Mutating a minibinder against a RiboL-PSP-HEPN protein

The target is a RiboL-PSP-HEPN domain-containing protein from Mycolicibacterium fortuitum.

Target sequence: MPKKQSIKLAVKQFLDDLNETDEFLKEIGMNQLSKSTTSRAYEWALIEVYRSFEKLMLNVLVAHLNENPQHFSTTTGTTFPRHMKTEVCQHLVTNGGYFDFKGREGLLKEVKRVVPAEHWLYKELKKQTYSESLSNLVALRNYAAHGSEQSKQAVKKALGHLKLGSAGSWAKVSGRFEKLTANLRALAEEIEKQARF

Starting binder: MSVKEIRRLYEKLLEIMKSRRGRSSEEGRYLAFILAFELFRARGSMSPEDRKEFRKLLNKAFSNPEKFDEDLFELLQFVKKWIKKLVEER

Structure prediction before any mutation:
């Protein structure tokens, strides 16, 4: 079966990416960065984690589409053959554009295009265990990337904070970034565990 | 992507260093951080001697805000030398 190692490789790459981010933040933190630079480093880290997670999800969906396109064929109304080339699957998942993780609900919607609702992948991603971390990641990344008042209010609502500085000033507080990434690691590890290819 | 992006960041930082404004200094620190991370990700491609030099320059470049321009310049000289080695080895 082509691509049986693609989910395991996708998870390995994601975990490696998170480890690289953690190692770099430790290295930079030992240099006693200014408060402003430290906050910007954590804003970059939020954006990198988000991008890494999007890449993981894209690769997981591509792997499932390549393995069994039946549900995707049903949801799109077009019959697709099994074992299509990776770049074809990527094009189909992204609709010829960029894969955009548009929040937890957006992710679940995209997953349901590729696998049915009773599939282990959809059930795992739907679990409340990950709901807070996925919602917080999206809100924090959007605020880190855009800085708009709307994105700031979304973070305040998601975190329950009355006062908020930058996304980076939030994330640099000991334990906050680690907790966020720990839940994403747990999700990725469960995906690897349940994947049979 | 790594070498191409590193070259782009290097060139942008050289341009910024010609400007001596407080805002360009903060922008320069942010871009220098991004360059440092891309170099960090690429450290497996460095020789053991270059990796050791890189770590010293990385630790120095962000440690003293008053010497940031000087310390960043040293890091950029390392980047120039390293990129030249990669091109010559092809």
């Amino acid at each position: 079966m082509p691509k049986k190692q693609s989910i395991k490789l996708a998870v390995k790459q994601f975990l490696d990416d998170l480890n690289e981010t953690d190692e770099f933040l430790k290295e930079i933190g030992m240099n006693q960065l200014s408060k402003s630079t430290t906050s910007r480093a954590y804003e970059w880290a939020l954006i990198e984690v988000y991008r890494s997670f999007e890449k993981l999800m894209l690769n997981v969906l591509v792997a499932h589409l390549n393995e069994n396109p039946q549900h995707f064929s049903t949801t799109t109304g077009t019959t697709f053959p099994r074992h299509m080339k990776t770049e074809v699957c990527q094009h189909l998942v992204t609709n010829g554009g960029y894969f955009d993780f548009k929040g937890r609900e957006g992710l679940l919607k995209e997953v349901k295009r590729v696998v049915p609702a009773e599939h282990w992948l959809y059930k795992e991603l739907k679990k409340q265990t990950y709901s807070e971390s996925l919602s917080n990641l999206v809100a924090l990344r959007n605020y880190a990337a855009h800085g708009s008042e709307q994105s700031k209010q979304a973070v305040k609502k998601a975190l329950g904070h009355l006062k908020l500085g930058s996304a980076g000033s939030w994330a640099k507080v000991s334990g906050r970034f680690e907790k966020l990434t720990a839940n994403l690691r747990a999700l990725a590890e469960e995906i690897e565990k349940q994947a049979r290819f | 992507m790594s070498v191409k992006e590193i070259r782009r960041l290097y060139e942008k930082l050289l341009e910024i260093m010609k400007s001596r404004r407080g805002r360009s200094s903060e922008e320069g620190r942010y871009l220098a951080f991004i360059l440092a991370f891309e170099l960090f990700r690429a450290r497996g491609s460095m020789s053991p001697e270059d990796r050791k030099e890189f770590r010293k320059l990385l630790n120095k470049a962000f440690s003293n805000p008053e010497k940031f321009d000087e310390d960043l310049f040293e890091l950029l000289q390392f980047v120039k030398k390293w990129i030249k080695k990669l091109v010559e080895e092809r």

Every structure and every effect on binding described here is predicted by computer, not measured.

Round 1. What does R29M+R41E do to the starting binder? Prediction: it binds far worse, with no reliable placement on the target. Binder R29 has no steady contact, while R41 lies near the target's like-charged R51. Reversing that charge might seem helpful, but acidic target residues are also nearby and could repel a glutamate. Either mutation may be responsible.

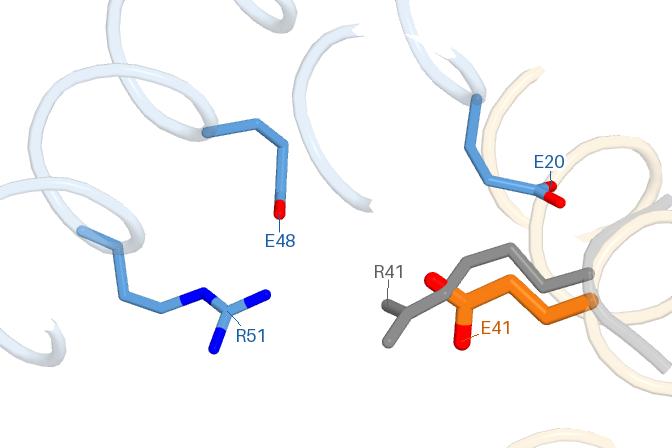
R41E overlaid on the starting pose near target E20, E48 and R51, with the old side chain gray, the new one orange and target residues blue. The close-ups each come from a single predicted structure, whose polar contacts are dashed; some don't hold up in repeat predictions, and the text doesn't count them.

Round 2. How does R43N+R55K fare? Prediction: the variant is a much poorer binder, and its position is uncertain. In the parent, the best design so far, R43 forms salt bridges with target E20 and E23, and R55 forms one with target E27. Lysine keeps the positive charge, whereas asparagine is short and neutral, making position 43 the likelier problem.

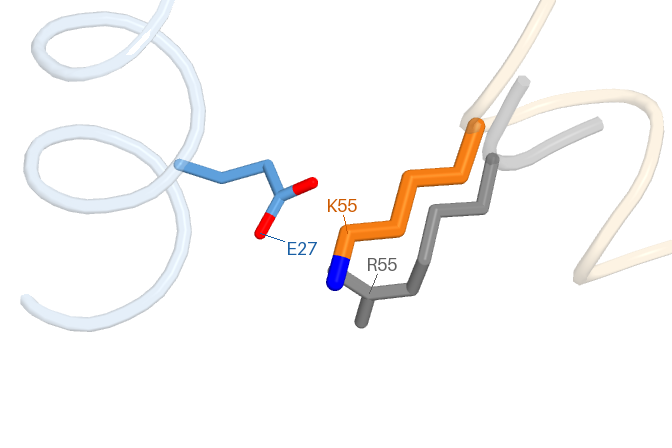
R55K overlaid on the parent's pose beside target E27.

Round 3. What comes of R29T+F40L? Prediction: binding is far worse, with no dependable arrangement of the complex. Binder F40 rests against target E23 and F24, and leucine may cover them less well than an aromatic ring. Threonine at 29 removes no steady contact, though it is generally less comfortable in a helix.

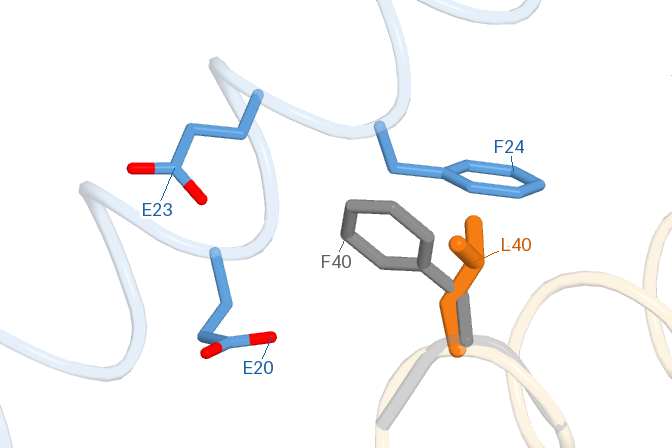
F40L overlaid on the parent's pose, with target E20, E23 and F24.

Round 4. What happens with L58M+N59Q, in the binder's third helix? Prediction: this design binds better and becomes the parent. Binder L58 only grazes target E27 and I28, but M58 packs against both and against F24. Binder N59 hardly reaches target E27, while Q59 hydrogen-bonds to its backbone. The longer side chains seem to close a gap. The pose also shifts: binder F37 meets target E20, and binder E26 and R41 gain salt bridges to target R40 and D17, respectively.

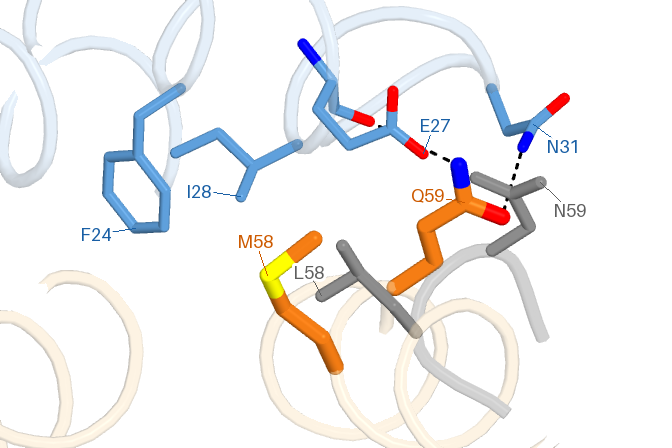
L58M+N59Q with target F24, E27, I28 and N31.

Round 5. How does the new parent respond to F37M+F40V? Prediction: it binds much worse, and the model cannot place it with confidence. Binder F37 lies against target E20, T21, F24, W44 and E48, while F40 covers target E23, F24 and E27. Removing both rings from the second helix probably strips away too much packing around target F24.

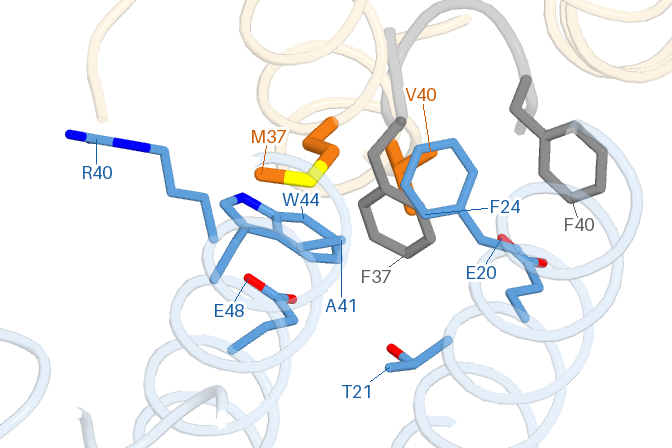
F37M+F40V with target residues including E20, F24 and W44.

Round 6. What is the effect of R41Y+M58L? Prediction: a far poorer binder, with no trustworthy pose. Tyrosine lacks the charge behind binder R41's salt bridge to target D17. Position 58 meanwhile reverts to leucine, which earlier made only glancing contact where methionine packs against target F24, E27 and I28. Both losses may matter.

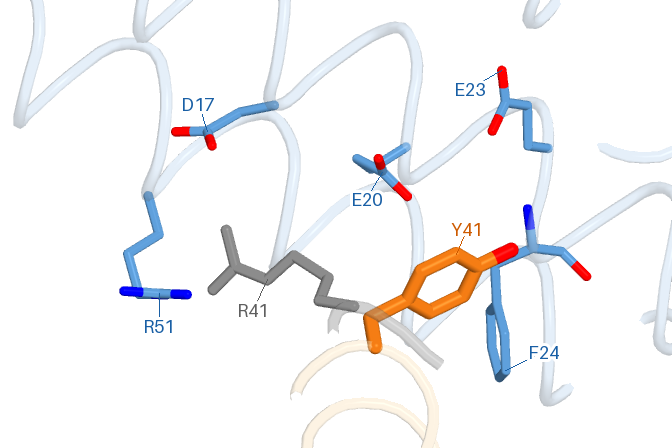
R41Y overlaid on the parent's pose near target D17, E20 and R51.

Round 7. Where does F37Y+R41F leave the design? Prediction: it binds far worse, without a credible docked position. Tyrosine preserves the ring that binder F37 sets against target F24 and W44, adding only a hydroxyl. Phenylalanine at 41 is more drastic, offering target D17 a nonpolar ring instead of a charge, so it is the stronger suspect.

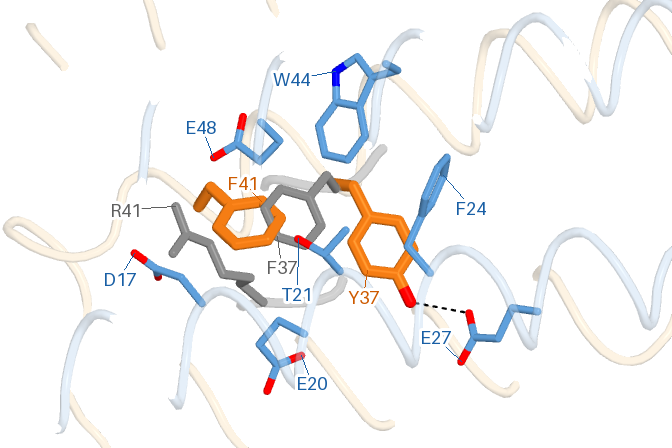
F37Y+R41F with target residues including D17, E20, F24 and W44.

Round 8. What about R41K+R43T? Prediction: binding is much worse, and the pose is unresolved. Lysine could in principle replace binder R41 opposite target D17, but threonine cannot reproduce R43's salt bridges to target E20 and E23. As in round 2, suspicion falls on losing R43, though neither round changes it alone.

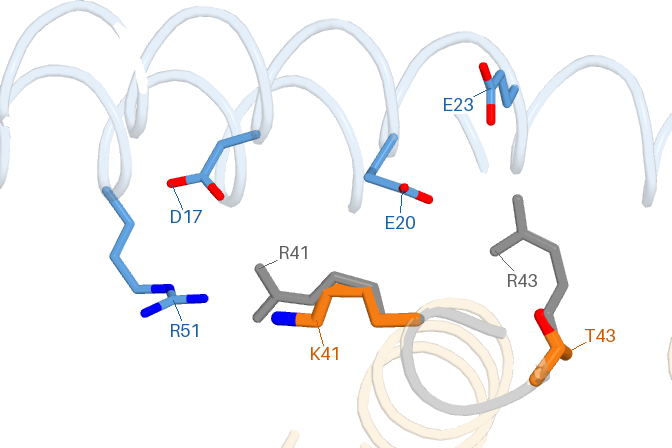
R41K+R43T overlaid on the parent's pose, with target D17, E20, E23 and R51.

Round 9. What follows from E27Y+R29L? Prediction: the design binds far better and takes over as parent. Binder R29 has been sitting near the target's R40, positive beside positive. L29 instead packs against that arginine, plausibly turning repulsion into useful contact. Binder E26 now packs on target R40 too, and binder F62 on target I28, although binder R41 loses its bridge to target D17. Neither glutamate nor tyrosine at binder position 27 touches the target steadily, so contacts cannot tell us what that mutation contributes.

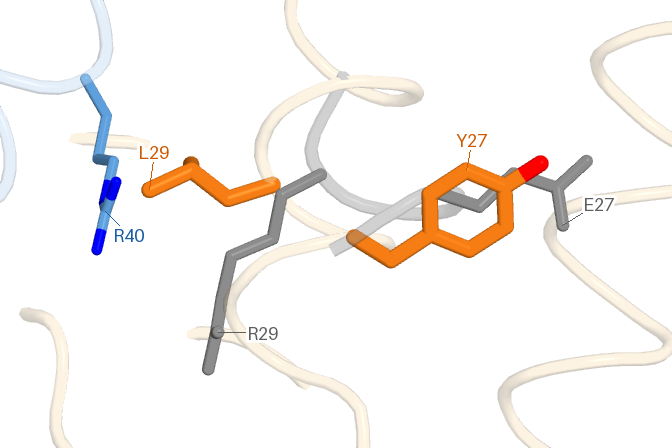
E27Y+R29L with target R40.

Round 10. How does F37L+P65K compare with this parent? Prediction: it is a much poorer binder that finds no convincing pose. Leucine is hydrophobic but lacks the broad, flat face that binder F37 presents to target F24, W44 and their neighbors. Binder P65 only brushes target S34 and T37, yet replacing it could alter the loop it occupies.

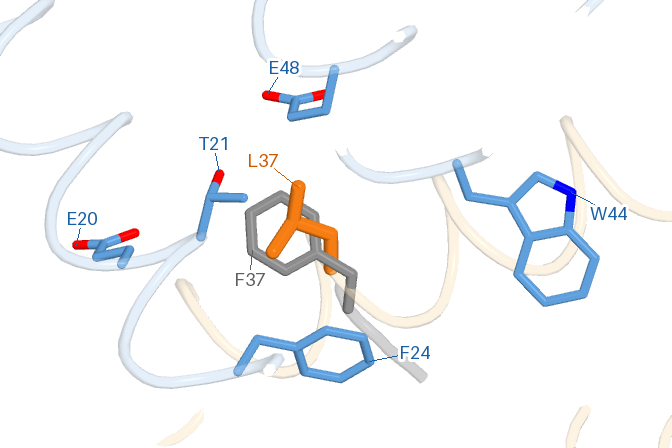
F37L with target E20, T21, F24, W44 and E48.

Round 11. What does Y30V+F62L do? Prediction: the variant binds far worse, and its placement is unreliable. Binder Y30 packs against target W44 and I47, and binder F62 against target I28. Both replacements are smaller and nonaromatic, so they may leave gaps in separate parts of the interface.

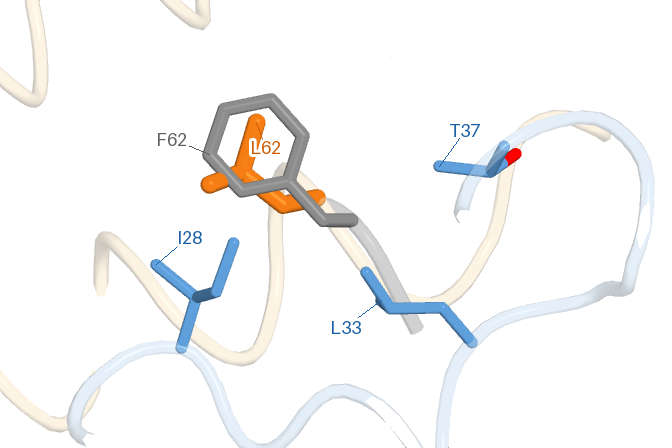
F62L with target I28, L33 and T37.

Round 12. And F33W+M58K? Prediction: much worse binding, again with no dependable pose. Binder F33 nestles among target F24, I28, R40, A41 and W44, where tryptophan may be too bulky. Lysine at 58 puts a charge where methionine touches the target's hydrophobic F24 and I28. Either could disrupt the packing.

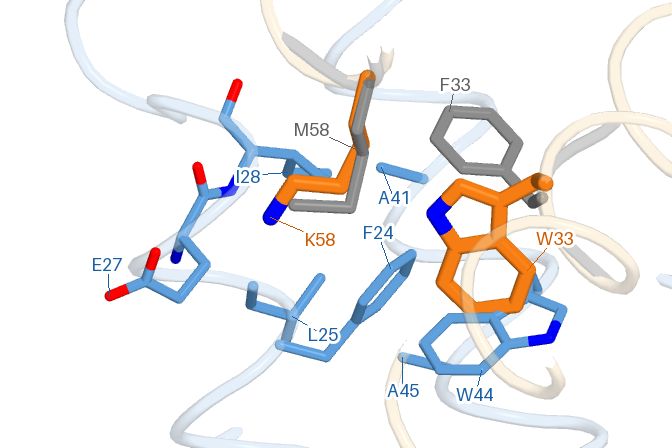
F33W+M58K overlaid on the parent's pose, with target residues including F24, I28, A41 and W44.

Round 13. What is the outcome of R41K+P65N? Prediction: it binds worse than the parent. Binder R41 by now forms a salt bridge with target E20, whereas K41 merely packs against it. Binder R43 gains a bridge to target E20 but loses the one to E23. In the binder's loop, N65 makes a hydrogen bond to target T37, which proline cannot do, but the pair still comes out behind.

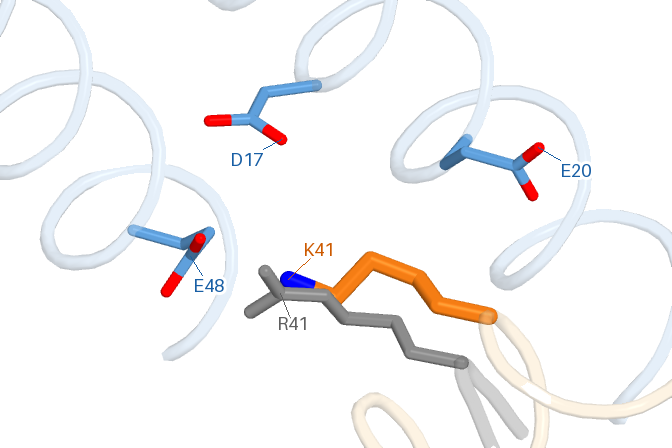
R41K with target D17, E20 and E48.

Round 14. How does R41K+Q59L perform? Prediction: it binds about as well as the parent, which stays in place. This time binder K41 bridges to target D17 while packing on E20, and binder R43 again trades target E23 for E20. Binder L59 keeps glutamine's contact with target I28 but gives up the hydrogen bond to the backbone of target E27. Lysine therefore seems acceptable at 41, hinting that P65N contributes to the previous round's decline.

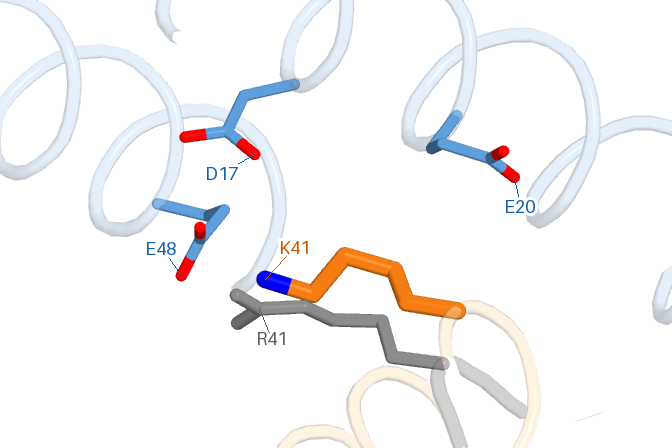
R41K shown near target D17, E20 and E48.

Round 15. What changes with I34E+E38K? Prediction: the result is a better binder and the next parent. Binder I34 scarcely meets target W44, whereas E34 hydrogen-bonds to it and forms a salt bridge with target R51, despite lying near the target's acidic E48. Binder position 38 has no steady contact before or after. Binder Y30 also gains a hydrogen bond to target R51, and binder R41 moves its salt bridging from target E20 to D16 and D17. This polar network may explain the gain, though neither mutation is tested alone.

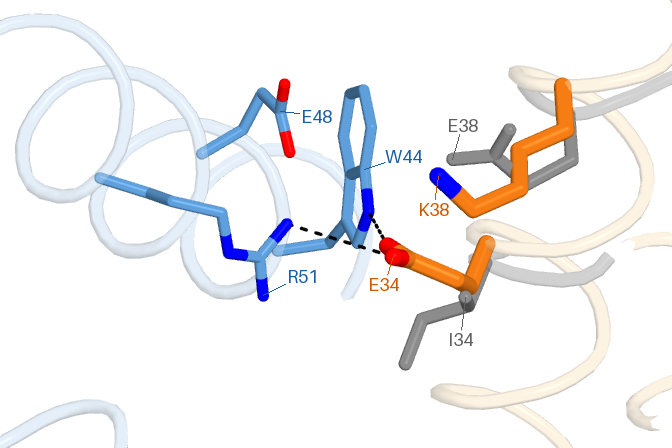
I34E+E38K with target W44, E48 and R51.

Round 16. What does F37Y+S63G bring? Prediction: binding is essentially unchanged, and the parent is kept. Binder Y37 retains the packing against target E20, F24, W44 and E48 and hydrogen-bonds to target T21. Binder position 63 only skims target L33, whether serine or glycine. The site appears to accept either aromatic ring, which supports R41F as the main problem in round 7.

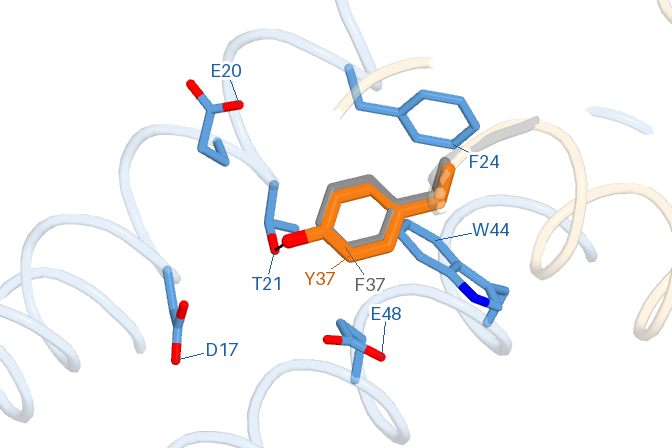
F37Y with target residues including T21, F24 and W44.

Round 17. How does L29A+E34R turn out? Prediction: it is a comparable binder and does not displace the parent. Binder A29 still packs against target R40, although binder E26 no longer does. Binder R34 gives up glutamate's bonds to target W44 and R51 and puts a like charge near R51. The contacts do not explain why this costs so little, and they caution against crediting E34 alone for round 15.

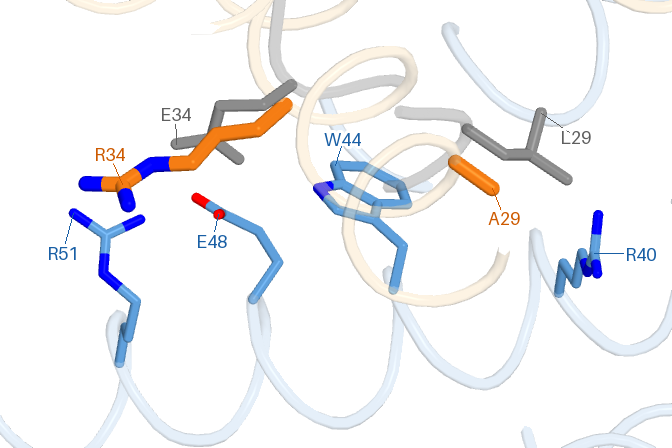
L29A+E34R with target R40, W44, E48 and R51.

Round 18. What happens with R55Y+S63N? Prediction: binding stays about level, so the parent remains. Binder Y55 only grazes target E27, losing arginine's salt bridge, and binder N63 makes light contact with target Q32 and L33. Binder Q59 picks up packing against target I28. The bridge from position 55 looks dispensable here, consistent with R43N being the costlier mutation in round 2.

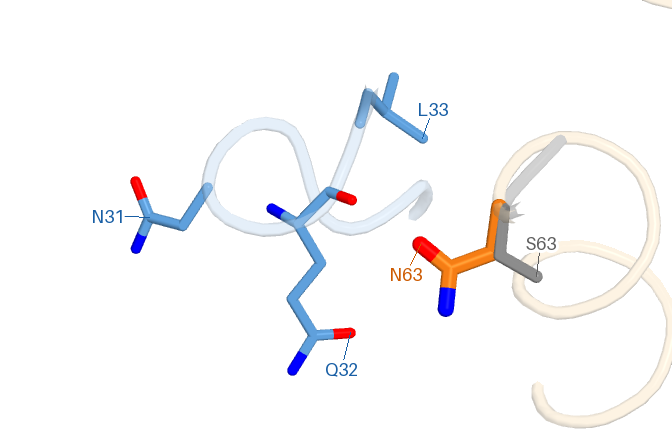
S63N with target N31, Q32 and L33.

The best design overall comes from round 15. It carries E27Y+R29L+I34E+E38K+L58M+N59Q, has a confidently modelled interface, and is predicted to bind far better than the starting binder.

Final binder: MSVKEIRRLYEKLLEIMKSRRGRSSEYGLYLAFELAFKLFRARGSMSPEDRKEFRKLMQKAFSNPEKFDEDLFELLQFVKKWIKKLVEER

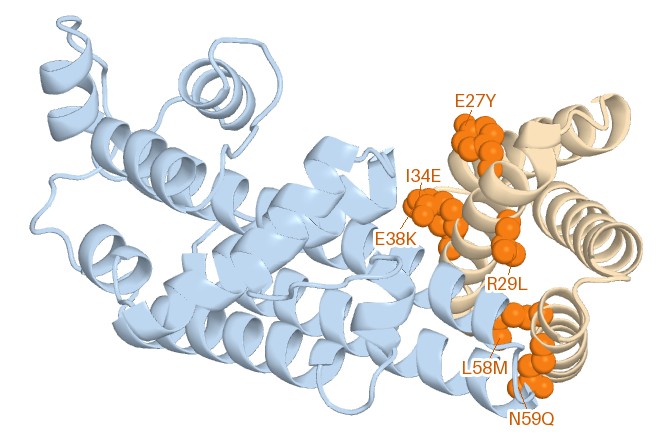
The final complex, with the target pale blue, the binder pale orange and side chains that differ from the start as orange spheres.

So what does this target want? Since mutations always come in pairs, single positions are judged by inference. The predictions favor aromatic packing over the target's F24, I28 and W44, supplied by binder Y30, F33, F37, F40 and F62, with methionine at 58 alongside. Tyrosine also serves at 37. Around that core, they favor positive charge facing the target's acidic D16, D17, E20 and E23: arginine or lysine at binder position 41, and arginine at 43. Opposite target R40, they favor binder E26 for a salt bridge and leucine or alanine at 29. Binder E34 and Q59 add polar contacts, but these positions, like 55 and 63, tolerate alternatives.

The changes to avoid are those found in poorer predicted binders: swapping the interface aromatics for nonaromatic residues, enlarging F33, putting lysine at 58, removing the positive charge at 41 or 43, and possibly replacing the loop's P65.